The target is a TIGR02647 family protein from Gammaproteobacteria. Its site combines helices and loops, and the binder facing it is an antibody Fv.

Target sequence: MPYHDNVVDELNLLVKFNLRSMQEGIKVHHDAEISLVEAAERLHSKGMITQIDGGYLTDRGVETAEKAHALVAALEVKMY

Starting design: VH: QVQLVQSGAEVKKPGSSVKVSCKASGGTSNYYPIKWVRQAPGQGLEWMGGILPSNGVADYNQRFKGRVTITADESTSTAYMELSSLRSEDTAVYYCARSDYSRGQPIGLAYWGQGTLVTVSS VL: DIVMTQTPLSLSVTPGQPASISCRSSQSLLDSLGFNRLHWYLQKPGQSPQLLIYFASNRFSGVPDRFSGSGSGTDFTLKISRVEAEDVGVYYCMQSRKLPYTFGQGTKLEIK

Folding the sequences together gives this model.
Amino acid sequence: MPYHDNVVDELNLLVKFNLRSMQEGIKVHHDAEISLVEAAERLHSKGMITQIDGGYLTDRGVETAEKAHALVAALEVKMY
Amino acid sequence: QVQLVQSGAEVKKPGSSVKVSCKASGGTSNYYPIKWVRQAPGQGLEWMGGILPSNGVADYNQRFKGRVTITADESTSTAYMELSSLRSEDTAVYYCARSDYSRGQPIGLAYWGQGTLVTVSS
Amino acid sequence: DIVMTQTPLSLSVTPGQPASISCRSSQSLLDSLGFNRLHWYLQKPGQSPQLLIYFASNRFSGVPDRFSGSGSGTDFTLKISRVEAEDVGVYYCMQSRKLPYTFGQGTKLEIK
Repeated sequence: MPYHDNVVDELNLLVKFNLRSMQEGIKVHHDAEISLVEAAERLHSKGMITQIDGGYLTDRGVETAEKAHALVAALEVKMY
Repeated sequence: QVQLVQSGAEVKKPGSSVKVSCKASGGTSNYYPIKWVRQAPGQGLEWMGGILPSNGVADYNQRFKGRVTITADESTSTAYMELSSLRSEDTAVYYCARSDYSRGQPIGLAYWGQGTLVTVSS
Repeated sequence: DIVMTQTPLSLSVTPGQPASISCRSSQSLLDSLGFNRLHWYLQKPGQSPQLLIYFASNRFSGVPDRFSGSGSGTDFTLKISRVEAEDVGVYYCMQSRKLPYTFGQGTKLEIK
């Protein structure tokens, strides 16, 4: 299984940072679901976001988020 | 007030190493990536790499990856750039710069240090 | 690497007159998030570079409104509506679309 739950959680969180109107970044509160808190920690440890609980996308994070958006967009398009 | 203060000028011999420091002040500096850019005399600007101080994750321009090491000390809000196996063509002013954010996105090199002249001569 | 090409490389302007600097990239700087990752810097004589414009058209804090940026994709322009003596220096465009980040070769602006 190439897409473990941890990777899915990281991708879901990463895509939230990509919103063009999100001027103040994202905060994952310490009392959120543990899977989300841990996804933020893993994204931070991988250099994707600036703070252990959110903040902003780094340059690496922007590149990865763009790829995640492109993948999701491709999969959501209906082929007619 | 964001300020980046760099270590002083250095004169080095070919084959040696140099380590330039960049101390950031002005709040939560550890959450802002620090980038390194150099400028040879009479030349343009060349990006070398950067680091996120809060977790120590660095990115490098592959041109320098074998010779450059970028690190950070979160407790002192200081980033370091070490360039090894120095050559005369490494003579340049070395700048650190800090990112800032707008619309949740990094806006590049918003704040710059004063520069550190490194002269490599035999 | 994305190549950034500036024109002209040198510009001599009478005070009070407009100036225009072009920057062209070898690849599109417009990402799928809708940002043109192109930034403009001024390096005044003897000083560090300073950010003027980010994301092609946004003035950074404290930058006078006589500076404006435009363009998208591969072609970008920095305009100074009325050049002042303090605008002397070298102007650089920089892309942050892909690593390694790259700069244009610079445009030296002088006063006639």

The prefixes H: and L: mark the binder's heavy and light chains, and unprefixed residues belong to the target. Numbering is sequential along each chain. All structures and binding outcomes here are computed, not measured. Each mutant is compared with the current lead, initially the starting design.

Problem: Is predicted binding preserved in the H:Gly104Ser + L:Ser32Ile mutant?

Solution: Yes, essentially preserved. In CDR-H3, serine adds hydrogen bonds to the backbones of Gly25 and Leu57, where glycine made only glancing contacts. In CDR-L1, isoleucine gives up a side-chain hydrogen bond to Glu66 but reaches His69 and Ala70. These effects may cancel, and neither substitution is kept.

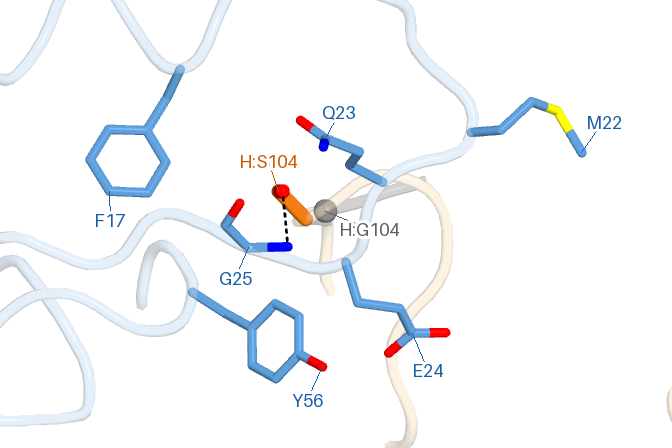
H:Gly104Ser near Gly25 and Tyr56, with the old side chain in gray, the new in orange and target residues in blue. The close-ups each come from a single predicted structure, whose polar contacts are dashed; the text goes by what most predictions agree on, which may be fewer bonds.

Problem: Is H:Val57Phe + H:Tyr101Phe a gain, a loss or neutral for predicted binding?

Solution: Neutral. In CDR-H2, H:Phe57 extends valine's Gly47 contact to Lys46 and Arg60. In CDR-H3, H:Phe101 still rests against Thr50 and Tyr56, suggesting that the tyrosine hydroxyl is dispensable. Hydrogen bonds to Thr50 and Glu66 disappear elsewhere, and the current lead stays.

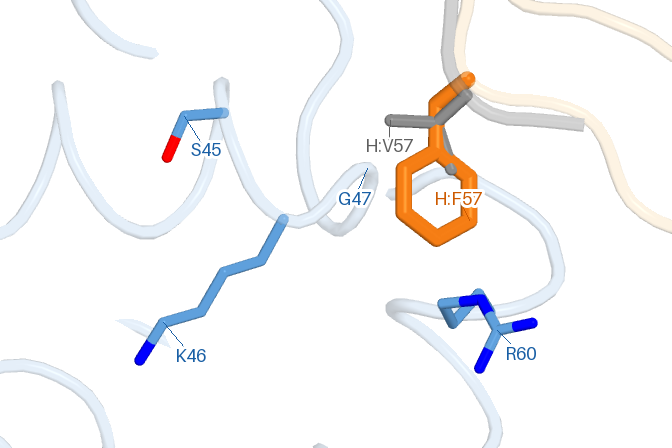
H:Val57Phe beside Lys46, Gly47 and Arg60.

Problem: Gain, loss or no change from L:Arg37Val?

Solution: A large predicted loss. This CDR-L1 arginine lies against Val62, which a short, branched valine may be unable to reach. The mutant cannot be placed reliably on the target, so that explanation is tentative.

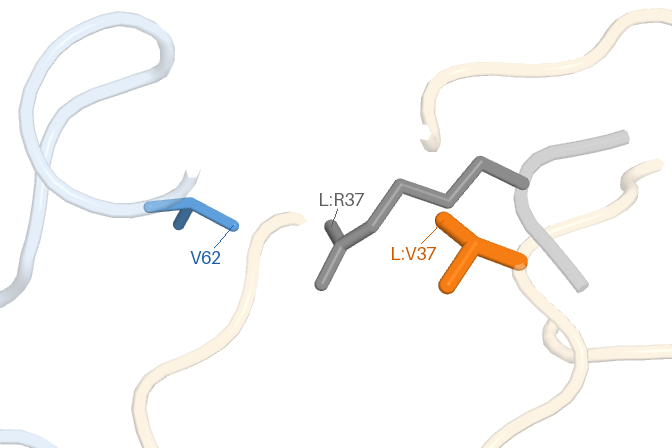
L:Arg37Val with the target's Val62.

Problem: Does the H:Lys35Arg mutant bind less well than the current lead in the prediction?

Solution: Yes, less well. The CDR-H1 lysine forms a salt bridge with Asp59. Arginine keeps the charge, so its broader tip may be the difficulty, although no dependable structure is available to check this.

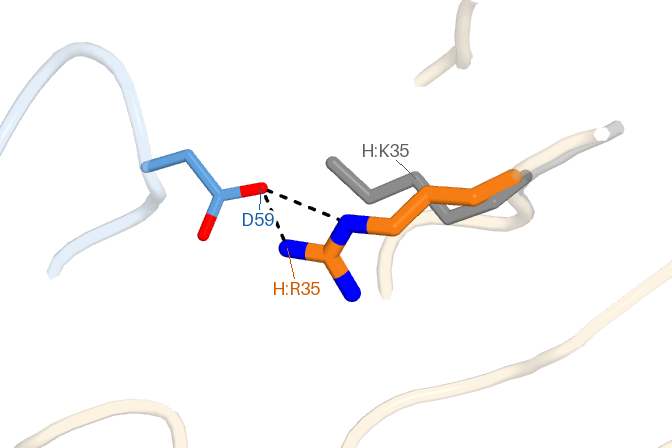
H:Lys35Arg with the target's Asp59.

Problem: Does modelled binding survive H:Asn55Thr?

Solution: Yes, essentially intact. Threonine keeps this CDR-H2 position against His44 but drops the hydrogen bond to its backbone, and H:Ser54 loses its bond to the Thr50 backbone. Neither bond appears essential. The current lead is unchanged.

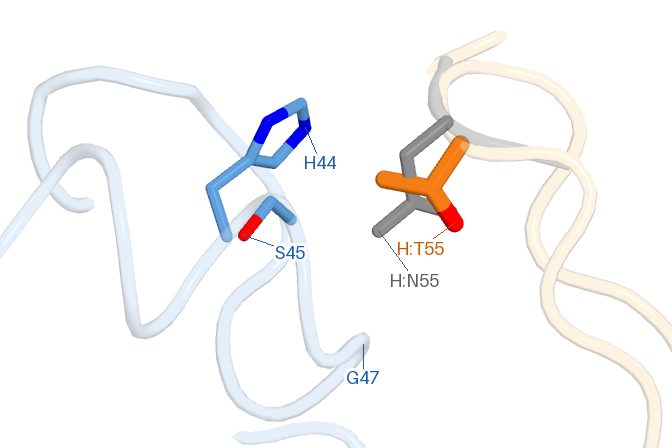
H:Asn55Thr near His44, Ser45 and Gly47.

Problem: How should L:Gly34Glu be labelled: gain, loss or neutral?

Solution: Neutral, as computed. The CDR-L1 glycine has no lasting target contact, and glutamate only brushes Arg20, forming no salt bridge despite their opposite charges. L:Ser32 also loses a hydrogen bond to Glu66. Glycine stays.

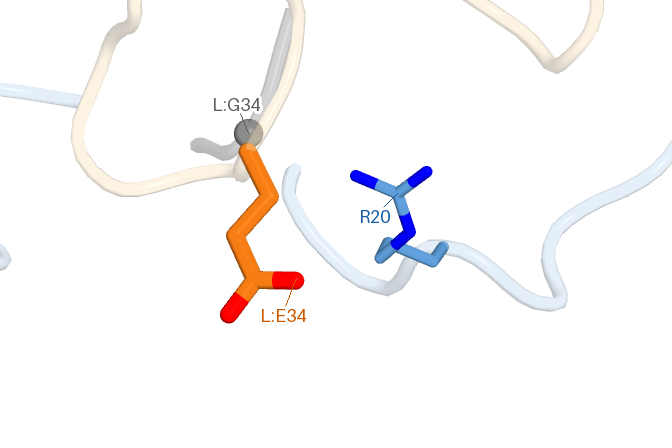
L:Gly34Glu with Arg20.

Problem: Does H:Tyr31Asn bring a gain, a loss or no change?

Solution: A predicted gain. The CDR-H1 tyrosine leans on Gln51, whereas asparagine merely grazes Thr50. Among the shifts elsewhere, H:Tyr32 meets Tyr56 and H:Gly104 forms a backbone-to-backbone hydrogen bond with Leu57, while some contacts with Thr50, Asp59 and Glu66 lapse. Removing the bulky ring may let neighboring loops settle better. This mutant becomes the current lead.

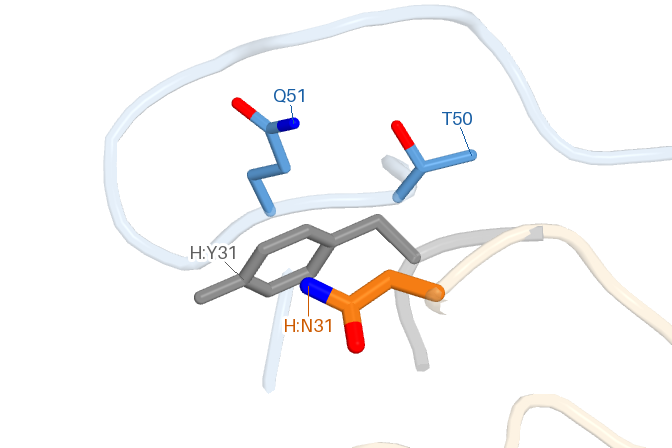
H:Tyr31Asn beside Thr50 and Gln51.

Problem: Is the H:Val57Ser mutant expected to bind less well than the current lead?

Solution: No, about as well. Serine trades valine's packing against Gly47 for a hydrogen bond to Arg60, so this CDR-H2 position seems to accept polar and nonpolar side chains alike. Valine is retained.

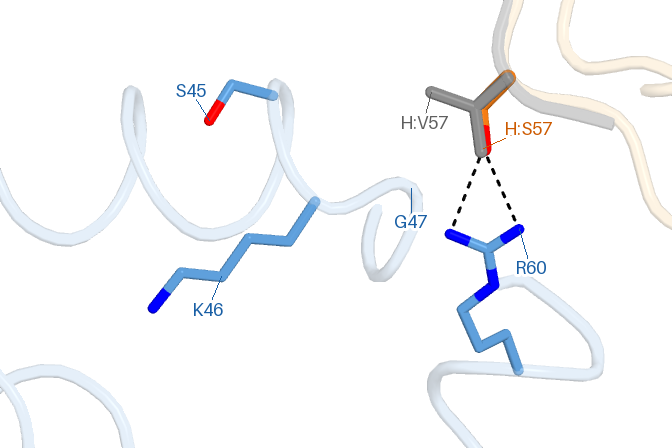
H:Val57Ser near Gly47 and Arg60.

Problem: Is predicted binding preserved with H:Leu52Trp?

Solution: No, it is greatly reduced. The CDR-H2 leucine sits against Thr50, and the much larger indole probably cannot fit there. Crowding remains an inference, because the mutant yields no trustworthy bound arrangement.

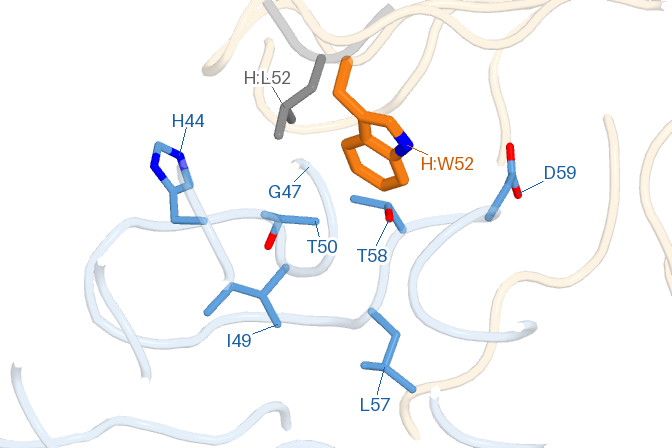
H:Leu52Trp among His44, Gly47, Thr50 and Thr58.

Problem: Which label fits L:Asp31Ser: gain, loss or neutral?

Solution: Gain, by prediction. The CDR-L1 aspartate holds a negative charge close to Glu66, while the uncharged serine makes little contact. L:Arg37 now forms a salt bridge with Glu66 and L:Arg97 packs against it, although L:Ser32 and L:Leu33 lose some contact with it. Relief of charge repulsion is the likely cause. The substitution joins H:Tyr31Asn in the current lead.

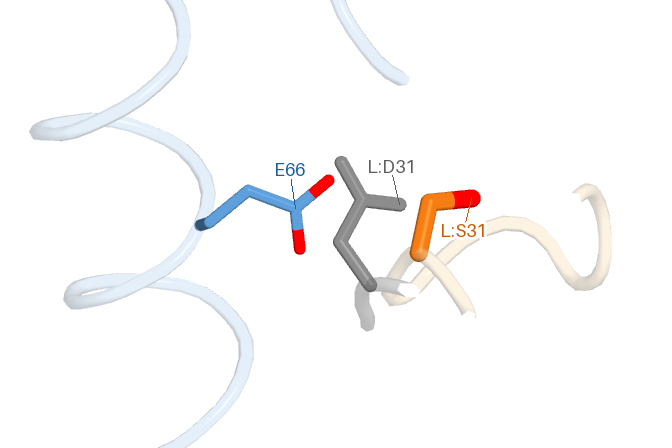
L:Asp31Ser with Glu66.

Problem: Gain, loss or no change from H:Gly104Ala?

Solution: No appreciable change is predicted. Alanine keeps the CDR-H3 backbone hydrogen bond with Leu57 and adds contact with Phe17. The methyl group apparently fits but contributes little, and it is not carried forward.

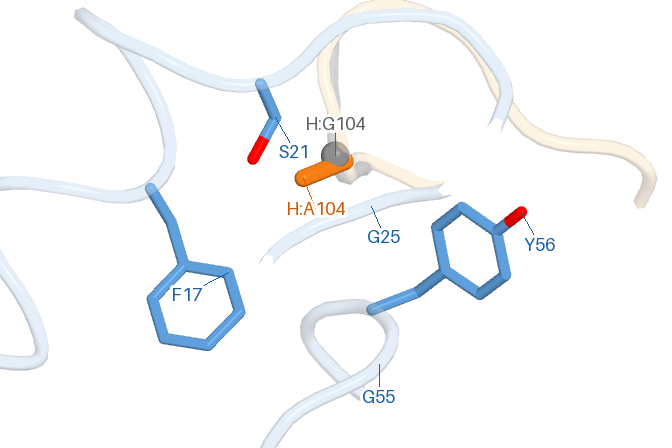
H:Gly104Ala near Phe17, Gly25 and Tyr56.

Problem: Does H:Gln105Gly weaken modelled binding relative to the current lead?

Solution: Yes, it does. The CDR-H3 glutamine hydrogen-bonds to Asn18, whereas glycine only skims Tyr56. The neighboring bond between H:Gly104 and Leu57 also goes, perhaps because glycine loosens the loop. New contacts elsewhere with Gly47, Thr58 and Glu66 do not make up the difference.

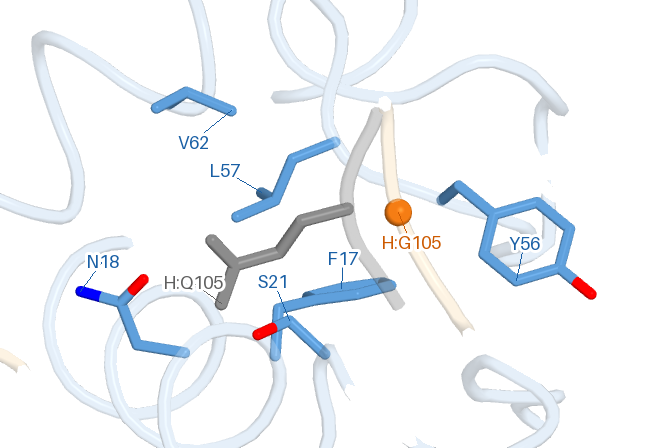
H:Gln105Gly near Asn18, Tyr56 and Leu57.

Problem: Is computed binding preserved in the H:Asn55Leu + H:Pro106Asn mutant?

Solution: No, it falls sharply. Leucine touches His44 and Ser45 but loses the hydrogen bond to the His44 backbone. In CDR-H3, asparagine gives up proline's packing against Val62, and the H:Gly104 bond to Leu57 disappears. Since threonine was tolerated at H:55, losing the rigid proline is a plausible cause, but this pair cannot settle it.

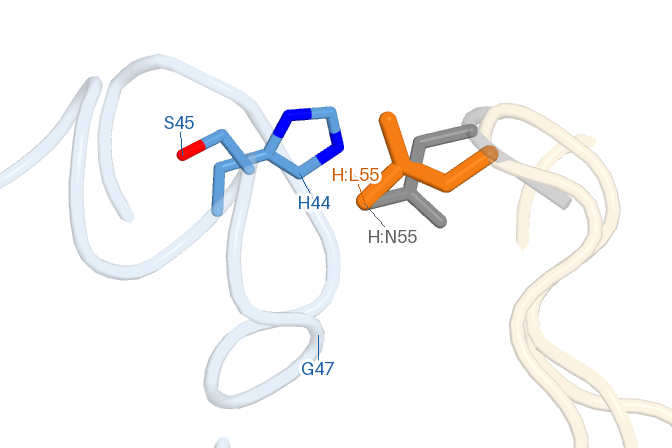
H:Asn55Leu beside His44 and Ser45.

Problem: Is L:Arg37Tyr + L:Tyr101Lys a gain, a loss or neutral?

Solution: A predicted gain. L:Tyr37 keeps the Val62 contact and replaces the salt bridge to Glu66 with packing and a hydrogen bond. In CDR-L3, lysine turns tyrosine's hydrogen bond with Asp59 into a salt bridge. L:Lys98 and L:Leu99 also gain contact with Glu63 and Arg60, respectively. Either substitution or both could be responsible, and both enter the current lead.

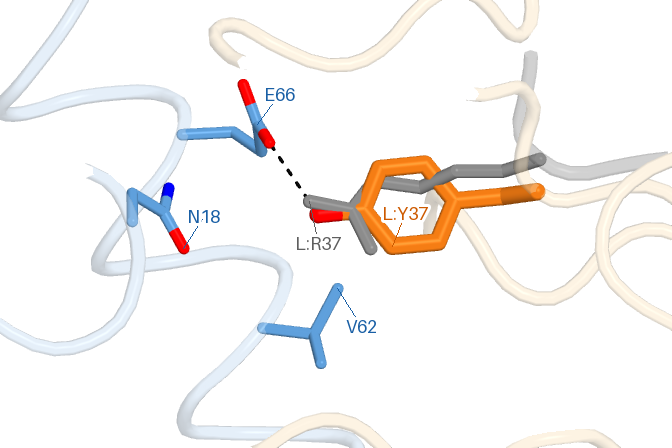
L:Arg37Tyr near Asn18, Val62 and Glu66.

Problem: Gain, loss or no change from H:Asn55Thr in this new background?

Solution: Again, no real change is predicted. Threonine stays against His44 without the backbone hydrogen bond. Nearby CDR-H2 residues gain contact with Lys46 and Gly47, while H:Ala58 loses its bond to Arg60. Asparagine stays.

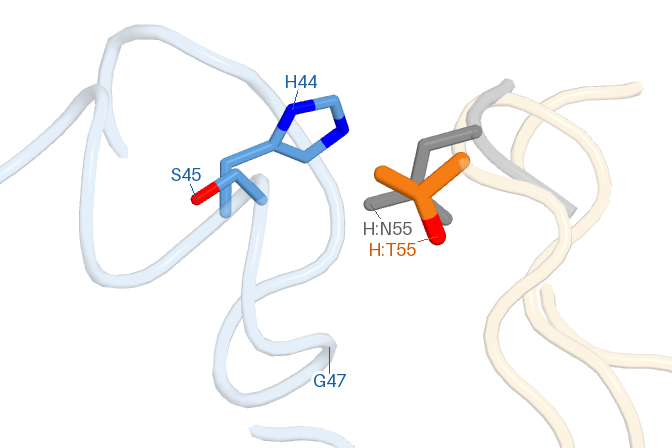
H:Asn55Thr with His44, Ser45 and Gly47.

Problem: Is the L:Leu33Phe mutant predicted to bind less well than the current lead?

Solution: No, about equally well. This CDR-L1 position keeps its Leu19 contact and exchanges Asn18 for His69, while H:Gln105 gains contact with Leu57. The trade looks even, and leucine is retained.

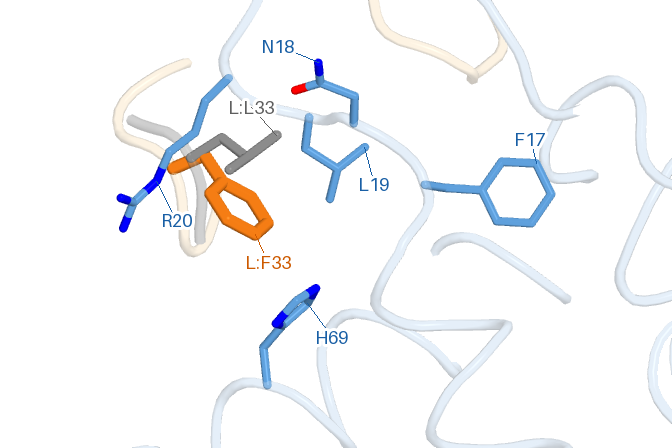
L:Leu33Phe near Asn18, Leu19 and His69.

The best design of the series carries H:Tyr31Asn + L:Asp31Ser + L:Arg37Tyr + L:Tyr101Lys. Its predicted binding ranks far above that of the starting design, and its interface is modelled with moderate confidence.

Final design: VH: QVQLVQSGAEVKKPGSSVKVSCKASGGTSNNYPIKWVRQAPGQGLEWMGGILPSNGVADYNQRFKGRVTITADESTSTAYMELSSLRSEDTAVYYCARSDYSRGQPIGLAYWGQGTLVTVSS VL: DIVMTQTPLSLSVTPGQPASISCRSSQSLLSSLGFNYLHWYLQKPGQSPQLLIYFASNRFSGVPDRFSGSGSGTDFTLKISRVEAEDVGVYYCMQSRKLPKTFGQGTKLEIK

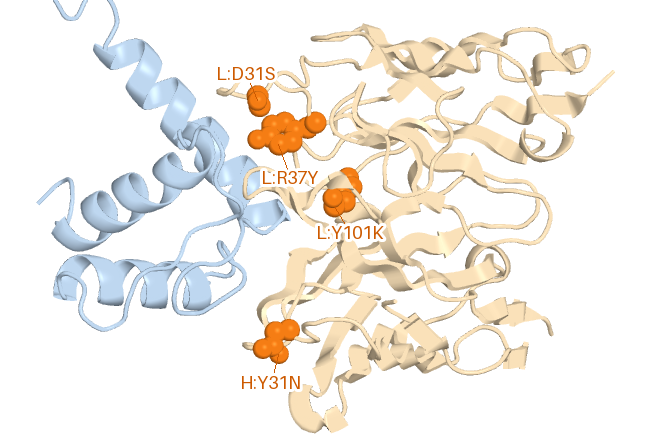
The final complex, with the target in pale blue, the binder in pale orange and side chains that differ from the start as orange spheres.

Against this target, the predictions favor positive or hydrogen-bonding partners for the acidic residues. H:Lys35 and L:Lys101 pair with Asp59, while L:Arg97, L:Tyr37 and L:Ser32 engage Glu66. Beside Val62, they favor a side chain with reach at L:37, such as arginine or tyrosine. In the heavy chain, they favor leucine at H:52 against Thr50, asparagine over tyrosine at H:31, glutamine at H:105 for Asn18, and possibly proline at H:106 to support CDR-H3 against the Leu57 backbone.

Positions H:55, H:57, H:104, L:33 and L:34 tolerate some variation, but extra contacts there bring no clear predicted benefit. The choices to avoid are a negative charge at L:31 beside Glu66, a bulky ring at H:52, a short valine at L:37, glycine at H:105, and even the charge-preserving arginine at H:35.